# Designing a minibinder for PcfL

A histidine on a loop of PcfL, a protein from Bifidobacterium cuniculi, sits among tyrosines and aspartates in the site considered here. A 92-residue minibinder lays its second helix across this surface. Models supply all the structures and binding outcomes below; none comes from a measurement.

Target sequence: MSTRCMIGIEYADGTIRSVYCHNDGYPEGVGRILVENYKTVERVEAVMKLGALSSLGREPVSFTREEYDAFGREMTEEELSAKCLSYKGWRDDDVPADEVEGRGEYVDFNCADGDIEYLYLFDAGSAVWRVHETAKGGYDFVPVVFRLTR

Starting binder: RSNPIQFFPFQDKNTSYLVLIFKDDKKFLVIKLSEDGSKFKKYFYIIDENGKIKELSSEEILKFIEDNEDFEDDFSDFYLLLRKLKRKAKKK

Modelled complex:
């Protein structure tokens, strides 16, 4: 069963752009990759341009259909995590970034239906990643911390 | 507000199901795990445009699986459809 999340960026005016990520949305998965590899507005915006993702990788570019279909089963975990896999690049299924006004709408729009388990939020001003866990309720975004999943 | 997509896990004996409800799209996605939990299977109930639920016979379910064999076990097609529907609802 997948753990789904949104990956977002918050601008100074409170606008939030975000994209869906289907897999590994928990802090030790997507959270860790974001904190370690996505530390600038430019890199986060490159993810926004990819649209909805099957998986987030270390670089803000996607495997193409040809790369993934031809070599994906032969790639190591390290190689598979090197790039994102966007649905646009993989299947021509483009779901562009959403835009909402403020953290309240970010939570209300995404978390009401139970399909999204985590919301990630990059503060464009401070370059800090925060996360909201849907199951905890409320509207709080806290700094991402990694936990040992095993 | 339009009726959002809801999902709930459901277990009957050794079989787990995930039932997803599209009220505005009038579709259900019922997913049955094998008894050992090693496989996912995707089944559909279709709600027609008049709101009637059509249950699929065993033969219809098998044919539906064959015709929709490209659905991933992780439900990505369903969740992408849900994202598209939520985006359309927000624009209105």
């Amino acid at each position: 069963m997948s753990t789904r999340c949104m990956i977002g960026i918050e601008y100074a005016d409170g606008t939030i752009r975000s994209v869906y990520c289907h897999n590994d949305g928990y802090p030790e998965g997507v959270g860790r990759i974001l904190v370690e590899n996505y530390k600038t507005v430019e890199r986060v915006e490159a993810v926004m341009k990819l649209g909805a993702l099957s998986s987030l990788g270390r670089e803000p570019v996607s495997f193409t259909r040809e790369e993934y279909d031809a070599f994906g089963r032969e790639m190591t975990e390290e190689e598979l995590s090197a790039k994102c896999l966007s649905y646009k690049g993989w299947r021509d299924d483009d779901v562009p970034a959403d835009e909402v006004e403020g953290r309240g709408e970010y939570v209300d729009f995404n978390c009401a239906d139970g399909d999204i388990e985590y919301l990630y939020l990059f503060d464009a001003g401070s370059a800090v990643w925060r996360v909201h866990e849907t199951a905890k309720g409320g509207y709080d975004f806290v700094p991402v911390v990694f936990r040992l999943t095993r | 507000r339009s009726n959002p997509i809801q999902f709930f896990p459901f277990q009957d004996k050794n079989t787990s199901y995930l039932v997803l409800i599209f009220k505005d799209d009038k579709k259900f996605l019922v997913i049955k795990l094998s008894e050992d939990g090693s496989k996912f299977k995707k089944y559909f109930y279709i709600i027609d445009e008049n709101g009637k639920i059509k249950e699929l016979s065993s033969e219809e379910i098998l044919k539906f699986i064959e015709d929709n064999e490209d659905f991933e076990d992780d439900f990505s097609d369903f969740y992408l459809l849900l994202r598209k529907l939520k985006r359309k609802a927000k624009k209105k």

Edits always refer to the binder. Each variant is made from, and compared with, the best design so far, called the template.

## E72Y, D74A and Y79L

Q: How do E72Y, D74A and Y79L affect the starting design?

A: The variant is predicted to bind worse, and cannot be placed reliably on the target. In the template, Glu72 has no steady contact, Asp74 makes a backbone hydrogen bond to target His22, and Tyr79 rests against target Arg4, Tyr20, His22 and Asp115. Leucine may cover that patch less well than a broad ring.

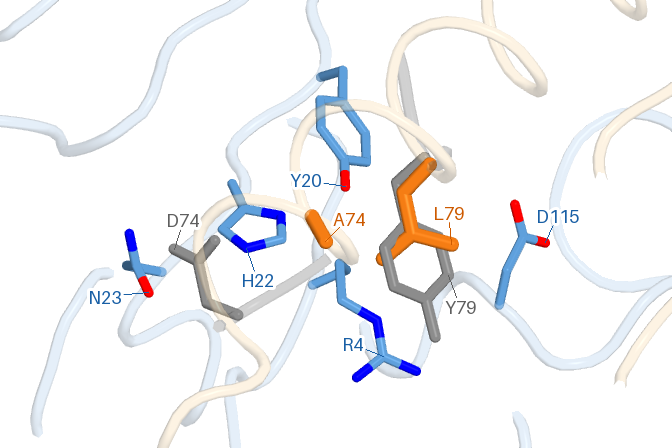
Y79L and D74A near target Arg4, Tyr20, His22 and Asp115, with old side chains gray, new ones orange and target residues blue. These views use one predicted model apiece and draw its polar contacts as dashes; some don't hold up in repeat predictions, and the text doesn't count them.

## I5F, D74E and L80Q

Q: What follows from I5F, D74E and L80Q?

A: Worse binding is predicted, with the docking left uncertain. The template's Leu80 lies against target Tyr20 and Tyr87, whose rings probably suit a hydrocarbon better than glutamine's amide. D74E also lengthens a side chain beside target His22, while binder Ile5 has no lasting contact to lose.

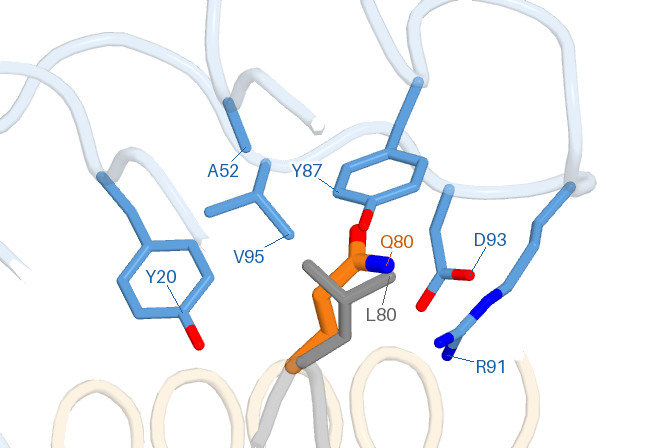
L80Q near target Tyr20, Tyr87 and Val95.

## I5R, D77W, Y79D and R83I

Q: How does the binder fare with I5R, D77W, Y79D and R83I?

A: It is predicted to bind worse, and no dependable pose emerges. Tryptophan cannot keep Asp77's salt bridge to target Arg91, nor isoleucine Arg83's bonds to target Asp98 and Asn110. Y79D also puts an acid where it could repel target Asp115. Any of these could contribute.

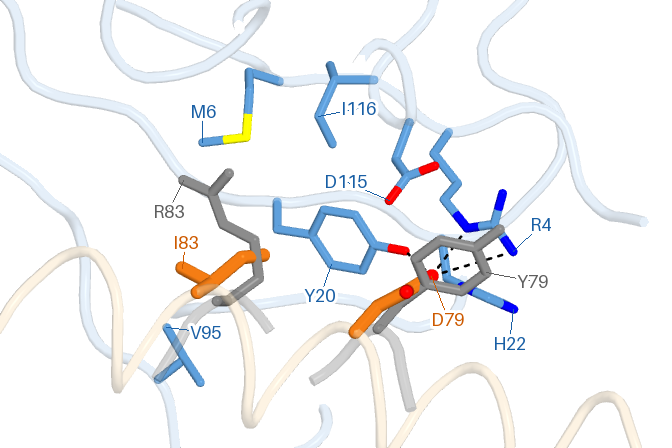
R83I and Y79D near target Tyr20, His22 and Asp115.

## F40L, S76E and R87H

Q: What do F40L, S76E and R87H do together?

A: They are predicted to be helpful, and this variant becomes the template. Like the serine before it, Glu76 touches target His22 and Tyr87, but its longer reach adds hydrogen bonds to target Ser54 and Tyr87. Binder His87 replaces arginine's salt bridge to target Asp98 with a hydrogen bond, keeps a bond to the Pro96 backbone and packs against Val95 and Pro96. Leu40, in the fourth strand, only grazes target Asp113.

The binder also shifts, moving Leu80 from target Tyr20 toward Val95. Glu76's new bonds are a plausible source of the gain, though no edit is tested alone.

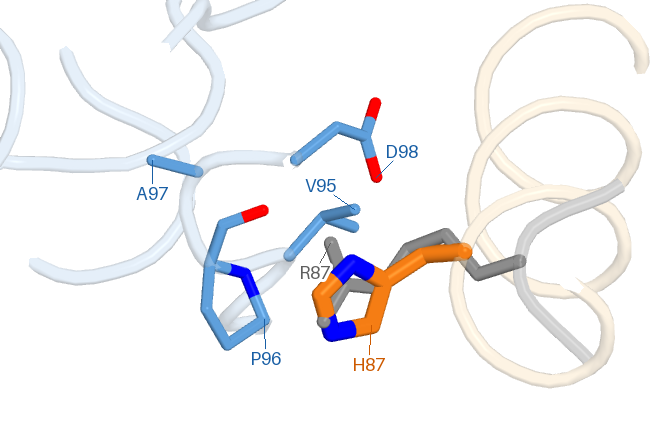
R87H beside target Val95, Pro96 and Asp98.

## E72H and H87Y

Q: Do E72H and H87Y change the outlook?

A: The pair is predicted to be harmless, with no gain, so the template stays. His72 loses glutamate's hydrogen bonds to the backbone of target Met1 and Ser2. Tyrosine at binder position 87 gives up histidine's hydrogen bonds but lies against target Val95, Asp98 and Phe109, while Lys90 gains a salt bridge to target Asp98. Gains and losses may cancel.

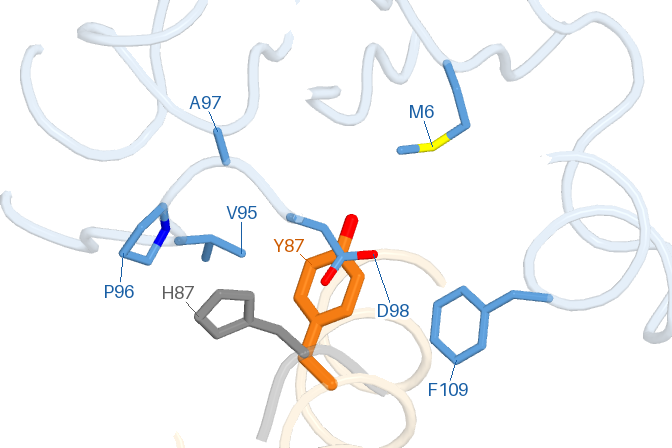
H87Y near target Val95, Asp98 and Phe109.

## V19I, S58F and Y79M

Q: What comes of V19I, S58F and Y79M?

A: Predicted binding is about the same, and the edits are not kept. Position 19 stays out of the interface. Phe58, in the first helix, reaches target Gly114 and Asp115, which serine does not. Flexible Met79 keeps tyrosine's contacts with target His22 and Asp115 but exchanges Arg4 for Tyr20.

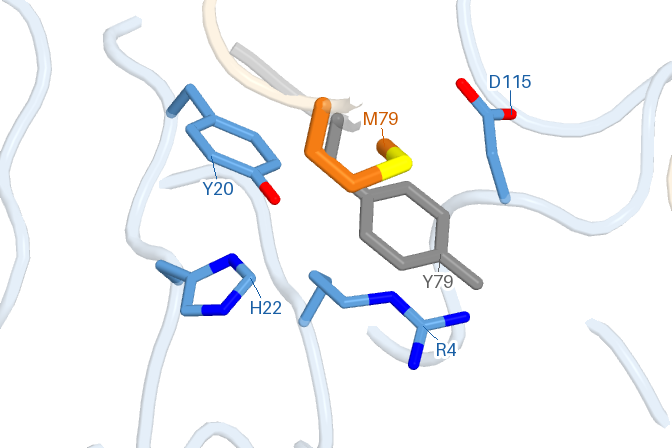
Y79M among target Arg4, Tyr20, His22 and Asp115.

## L62E and K90L

Q: What is the effect of L62E and K90L?

A: They are predicted to be harmless but no improvement, leaving the template as it is. Neither residue at position 62 holds a target contact. Leu90 forfeits lysine's salt bridge to target Glu105 and nestles against target Asp98, Val100 and Phe109, suggesting that nonpolar packing can substitute for charge here.

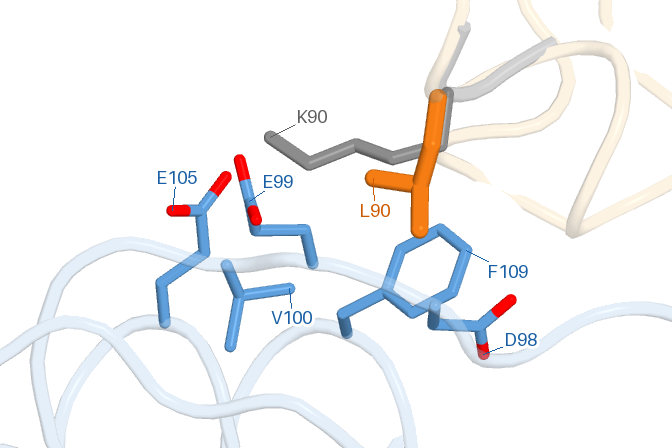
K90L near target Val100, Glu105 and Phe109.

## Y79F, R83E, K86A and K90T

Q: How does the second helix respond to Y79F, R83E, K86A and K90T?

A: The variant is predicted to bind far worse, and its position is unresolved. The template's Arg83, Lys86 and Lys90 pair with target Asp115, Asp113 and Glu105, respectively. Removing all three positive charges and adding a negative one probably suits this acidic surface poorly. Y79F removes only a hydroxyl, but its share is unknown.

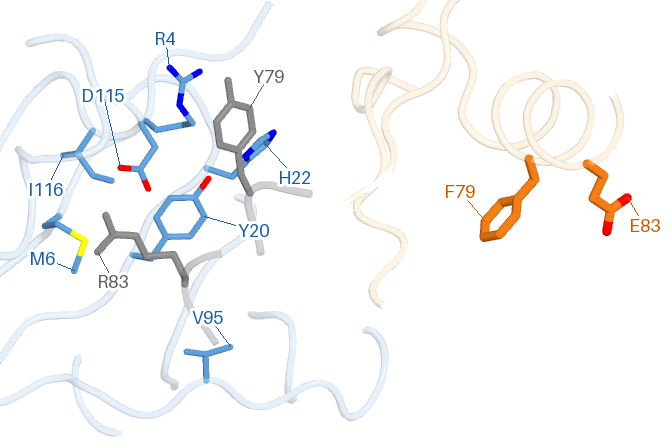
R83E and Y79F near target Tyr20, His22 and Asp115, with the variant laid onto the template's pose.

## L40V, E76D and H87N

Q: What happens when L40V, E76D and H87N shrink three side chains?

A: The set is predicted to be harmful, and yields no trustworthy pose. Aspartate may fall short of Glu76's partners, target Ser54 and Tyr87, and asparagine lacks the ring that His87 sets against target Val95 and Pro96. Leu40 has little contact to lose.

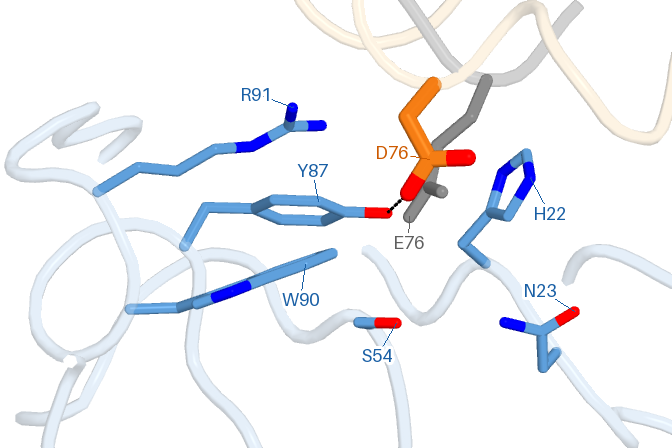
E76D near target His22, Ser54 and Tyr87.

## K42N, D77Y and K84R

Q: Where do K42N, D77Y and K84R leave the design?

A: It is predicted to bind worse, with no clear placement. The template's Lys42 bonds to the backbone of target Asp113, Asp77 pairs with target Arg91, and Lys84 pairs with target Asp93 while touching Val95. K84R preserves its charge, so the other two edits are likelier suspects.

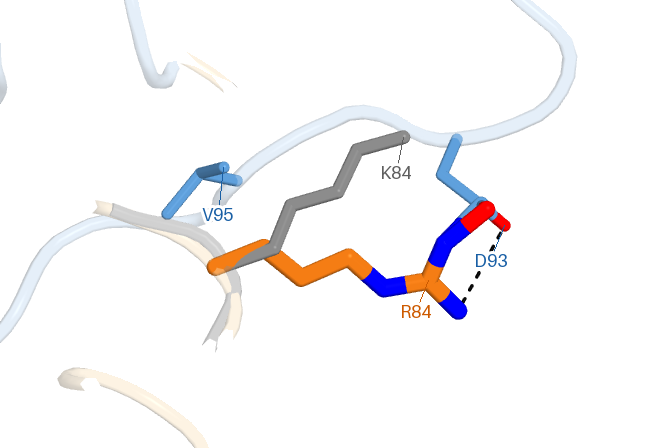
K84R beside target Asp93 and Val95.

## L80T and K86R

Q: What do L80T and K86R bring?

A: Binding is predicted to be worse, and the pose is in doubt. Small, polar threonine probably cannot fill Leu80's place against target Tyr87 and Val95, echoing the variant with glutamine there. Arginine keeps the charge Lys86 offers target Asp113, but may fit differently beside Phe109.

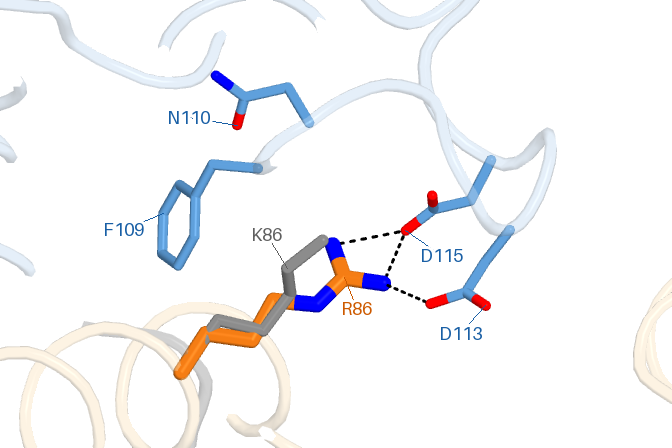
K86R near target Phe109, Asp113 and Asp115.

## E76R, L82Y and K86Q

Q: How do E76R, L82Y and K86Q compare with the template?

A: Far worse binding is predicted, without a credible docked structure. Arginine cannot accept the hydrogen bonds Glu76 takes from target Ser54 and Tyr87, and nearby target Arg91 could repel it. Gln86 cannot form lysine's salt bridge to target Asp113, and tyrosine adds bulk where Leu82 meets target Asp115.

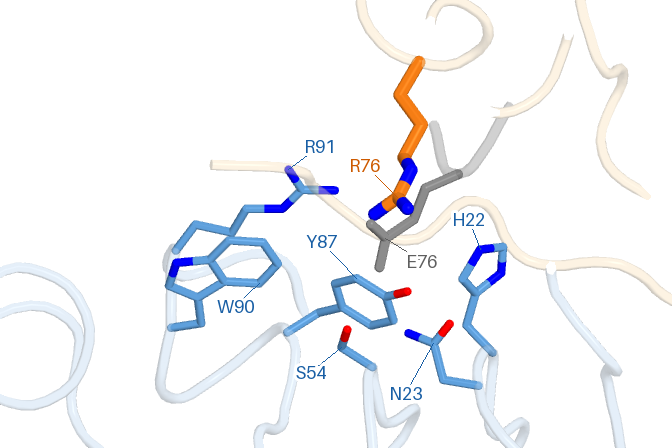
E76R near target Ser54, Tyr87 and Arg91, with the variant laid onto the template's pose.

## R1G, S58F, R83Q and K90L

Q: What results from R1G, S58F, R83Q and K90L?

A: This variant is predicted to bind better and takes over as the template. Position 1 makes no steady contact, Phe58 gains one with target Asp115, and Leu90 trades lysine's salt bridge for packing against target Asp98 and Phe109. Gln83 still touches target Tyr20 but sheds arginine's other contacts, including its bonds to Asn110 and Asp115.

As the binder repositions, Lys42 pairs with target Asp115, Lys86 pairs with target Asp98, and Leu40 meets target Phe109. S58F and K90L each appear in earlier variants without a gain, so R83Q or the combination may be what permits this arrangement.

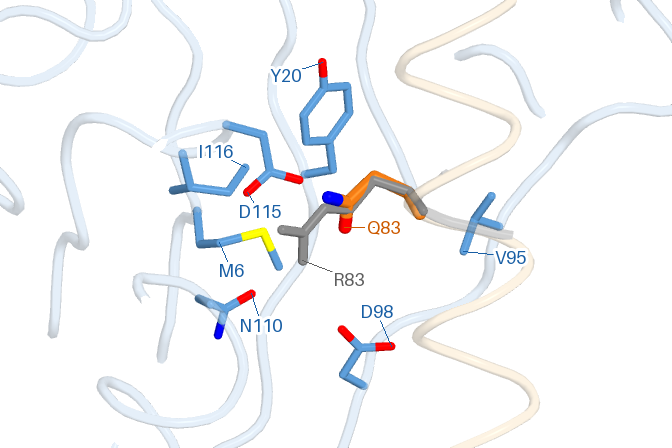
R83Q near target Tyr20, Asn110 and Asp115.

## S2L and E66H

Q: What difference do S2L and E66H make?

A: The variant is predicted to bind far better and is the new template. Neither position touches the target steadily, before or after, so their contacts do not explain the result. Elsewhere, Lys39 settles against target Ala112, and Leu40 forms a backbone-to-backbone hydrogen bond with target Asp108. Any effect on this strand is presumably indirect.

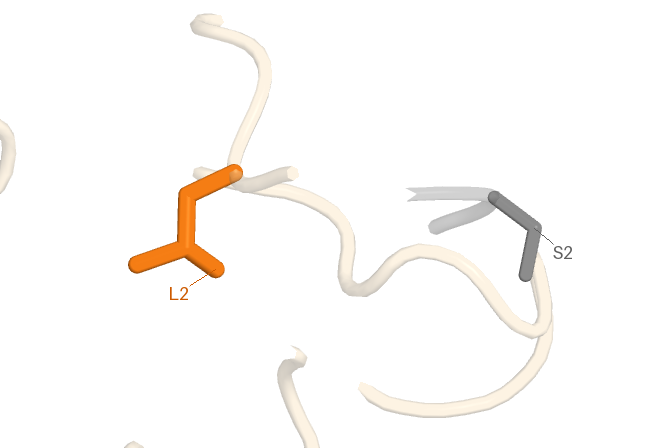
S2L, with the old binder laid onto the new pose and no target residue close enough to draw.

## K39E, D74S, D77E and L82N

Q: How do K39E, D74S, D77E and L82N play out?

A: They are predicted to be very harmful. Glu39 loses lysine's contacts with target Asp108 and Ala112, perhaps through repulsion, and binder Ser38 and Leu40 lose their bonds to that aspartate. Ser74 lets go of target His22. Glu77 keeps the salt bridge to target Arg91 but approaches the like-charged Asp93. New hydrogen bonds from Asn82 to target Asp113 and Asp115 evidently do not compensate.

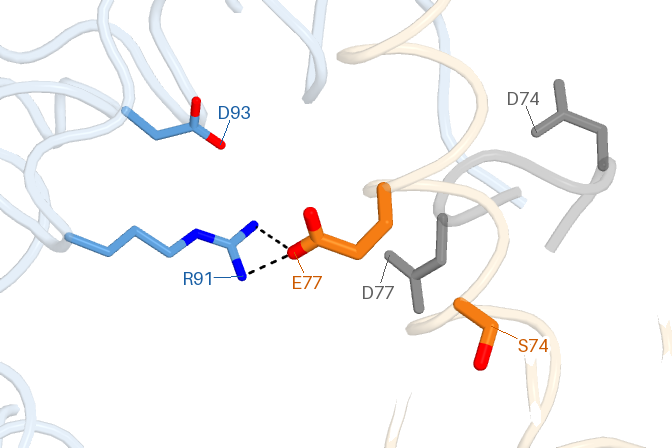
D74S and D77E with target Arg91 and Asp93, the old binder laid onto the new pose.

## S38G and Y79M

Q: What happens with S38G and Y79M?

A: The binder is predicted to bind far worse. Glycine has no hydroxyl to keep Ser38's hydrogen bond to target Asp108, and Leu40's backbone bond goes too. Met79 again exchanges target Arg4 for Tyr20, while Asp74 loses its hydrogen bond to target His22. Y79M is tolerated in an earlier variant, which points toward S38G, although the template has since changed.

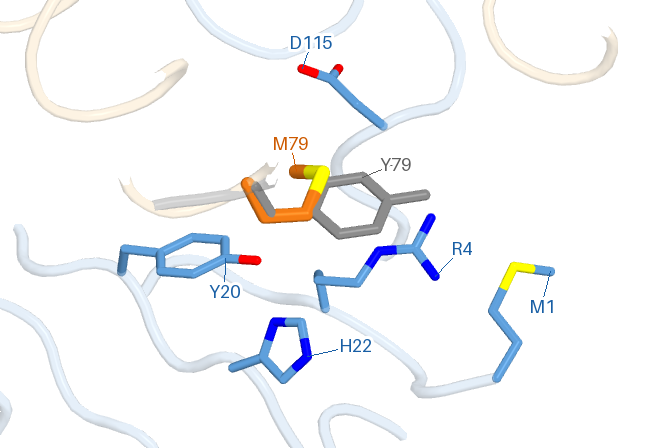
Y79M near target Arg4, Tyr20 and His22.

## K39R, F58L, L62E and D74T

Q: What is the outcome of K39R, F58L, L62E and D74T?

A: Much worse binding is predicted, so the template stands. Arg39 keeps lysine's charge yet only brushes target Asp108 and Ala112, and the bonds from Ser38 and Leu40 to that aspartate disappear. Thr74 loses target His22, and Leu58 touches target Gly114 instead of Asp115. Glu62 gains a salt bridge to target Arg4, apparently too little to offset these losses.

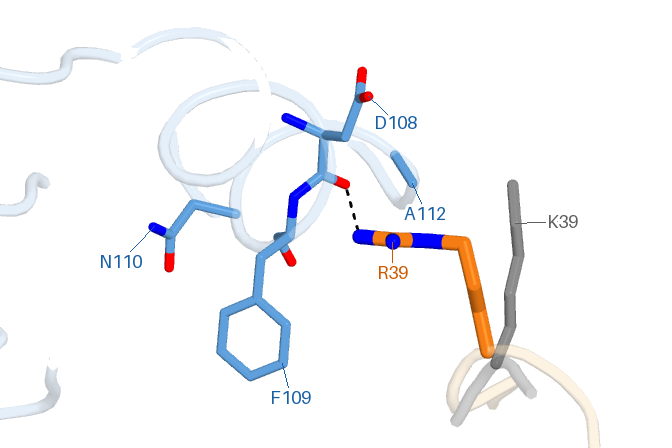
K39R near target Asp108 and Ala112, with the old binder laid onto the new pose.

## What PcfL wants from a binder

The best design overall carries R1G, S2L, F40L, S58F, E66H, S76E, R83Q, R87H and K90L. It is predicted to bind far better than the start, with a confidently modelled interface.

Final binder: GLNPIQFFPFQDKNTSYLVLIFKDDKKFLVIKLSEDGSKLKKYFYIIDENGKIKELSFEEILKFIHDNEDFEDDFEDFYLLLQKLKHKALKK

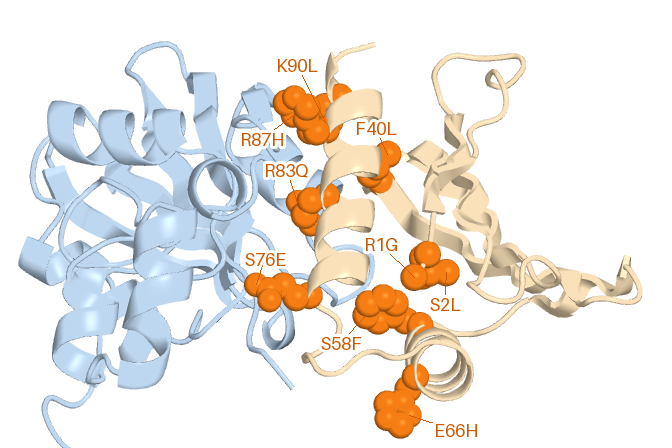
The final complex, with the target pale blue, the binder pale orange and side chains that differ from the start as orange spheres.

Because every variant combines edits, preferences at single positions are inferences. In and just before the second helix, the predictions favor acids: Asp74 at target His22, Glu76 reaching target Ser54 and Tyr87, and Asp77 opposite target Arg91. They favor rings at 79 and 87, as tyrosine and histidine, and nonpolar leucines at 80 and 90 against target Val95 and Phe109. Neutral glutamine serves at 83, while lysines at 84 and 86 meet target Asp93 and Asp98.

The predictions also favor a second foothold along the fourth strand, with Ser38, Lys39 and the Leu40 backbone at target Asp108, and Lys42 pairing with target Asp113 and Asp115. Binder Phe58 adds packing nearby.

They disfavor polar residues at 80, a shorter or positive side chain at 76, and replacing the helix's positive charges wholesale. Edits that release target Asp108 and His22 are best avoided too, since all three variants that lose these hydrogen bonds are predicted to bind far worse.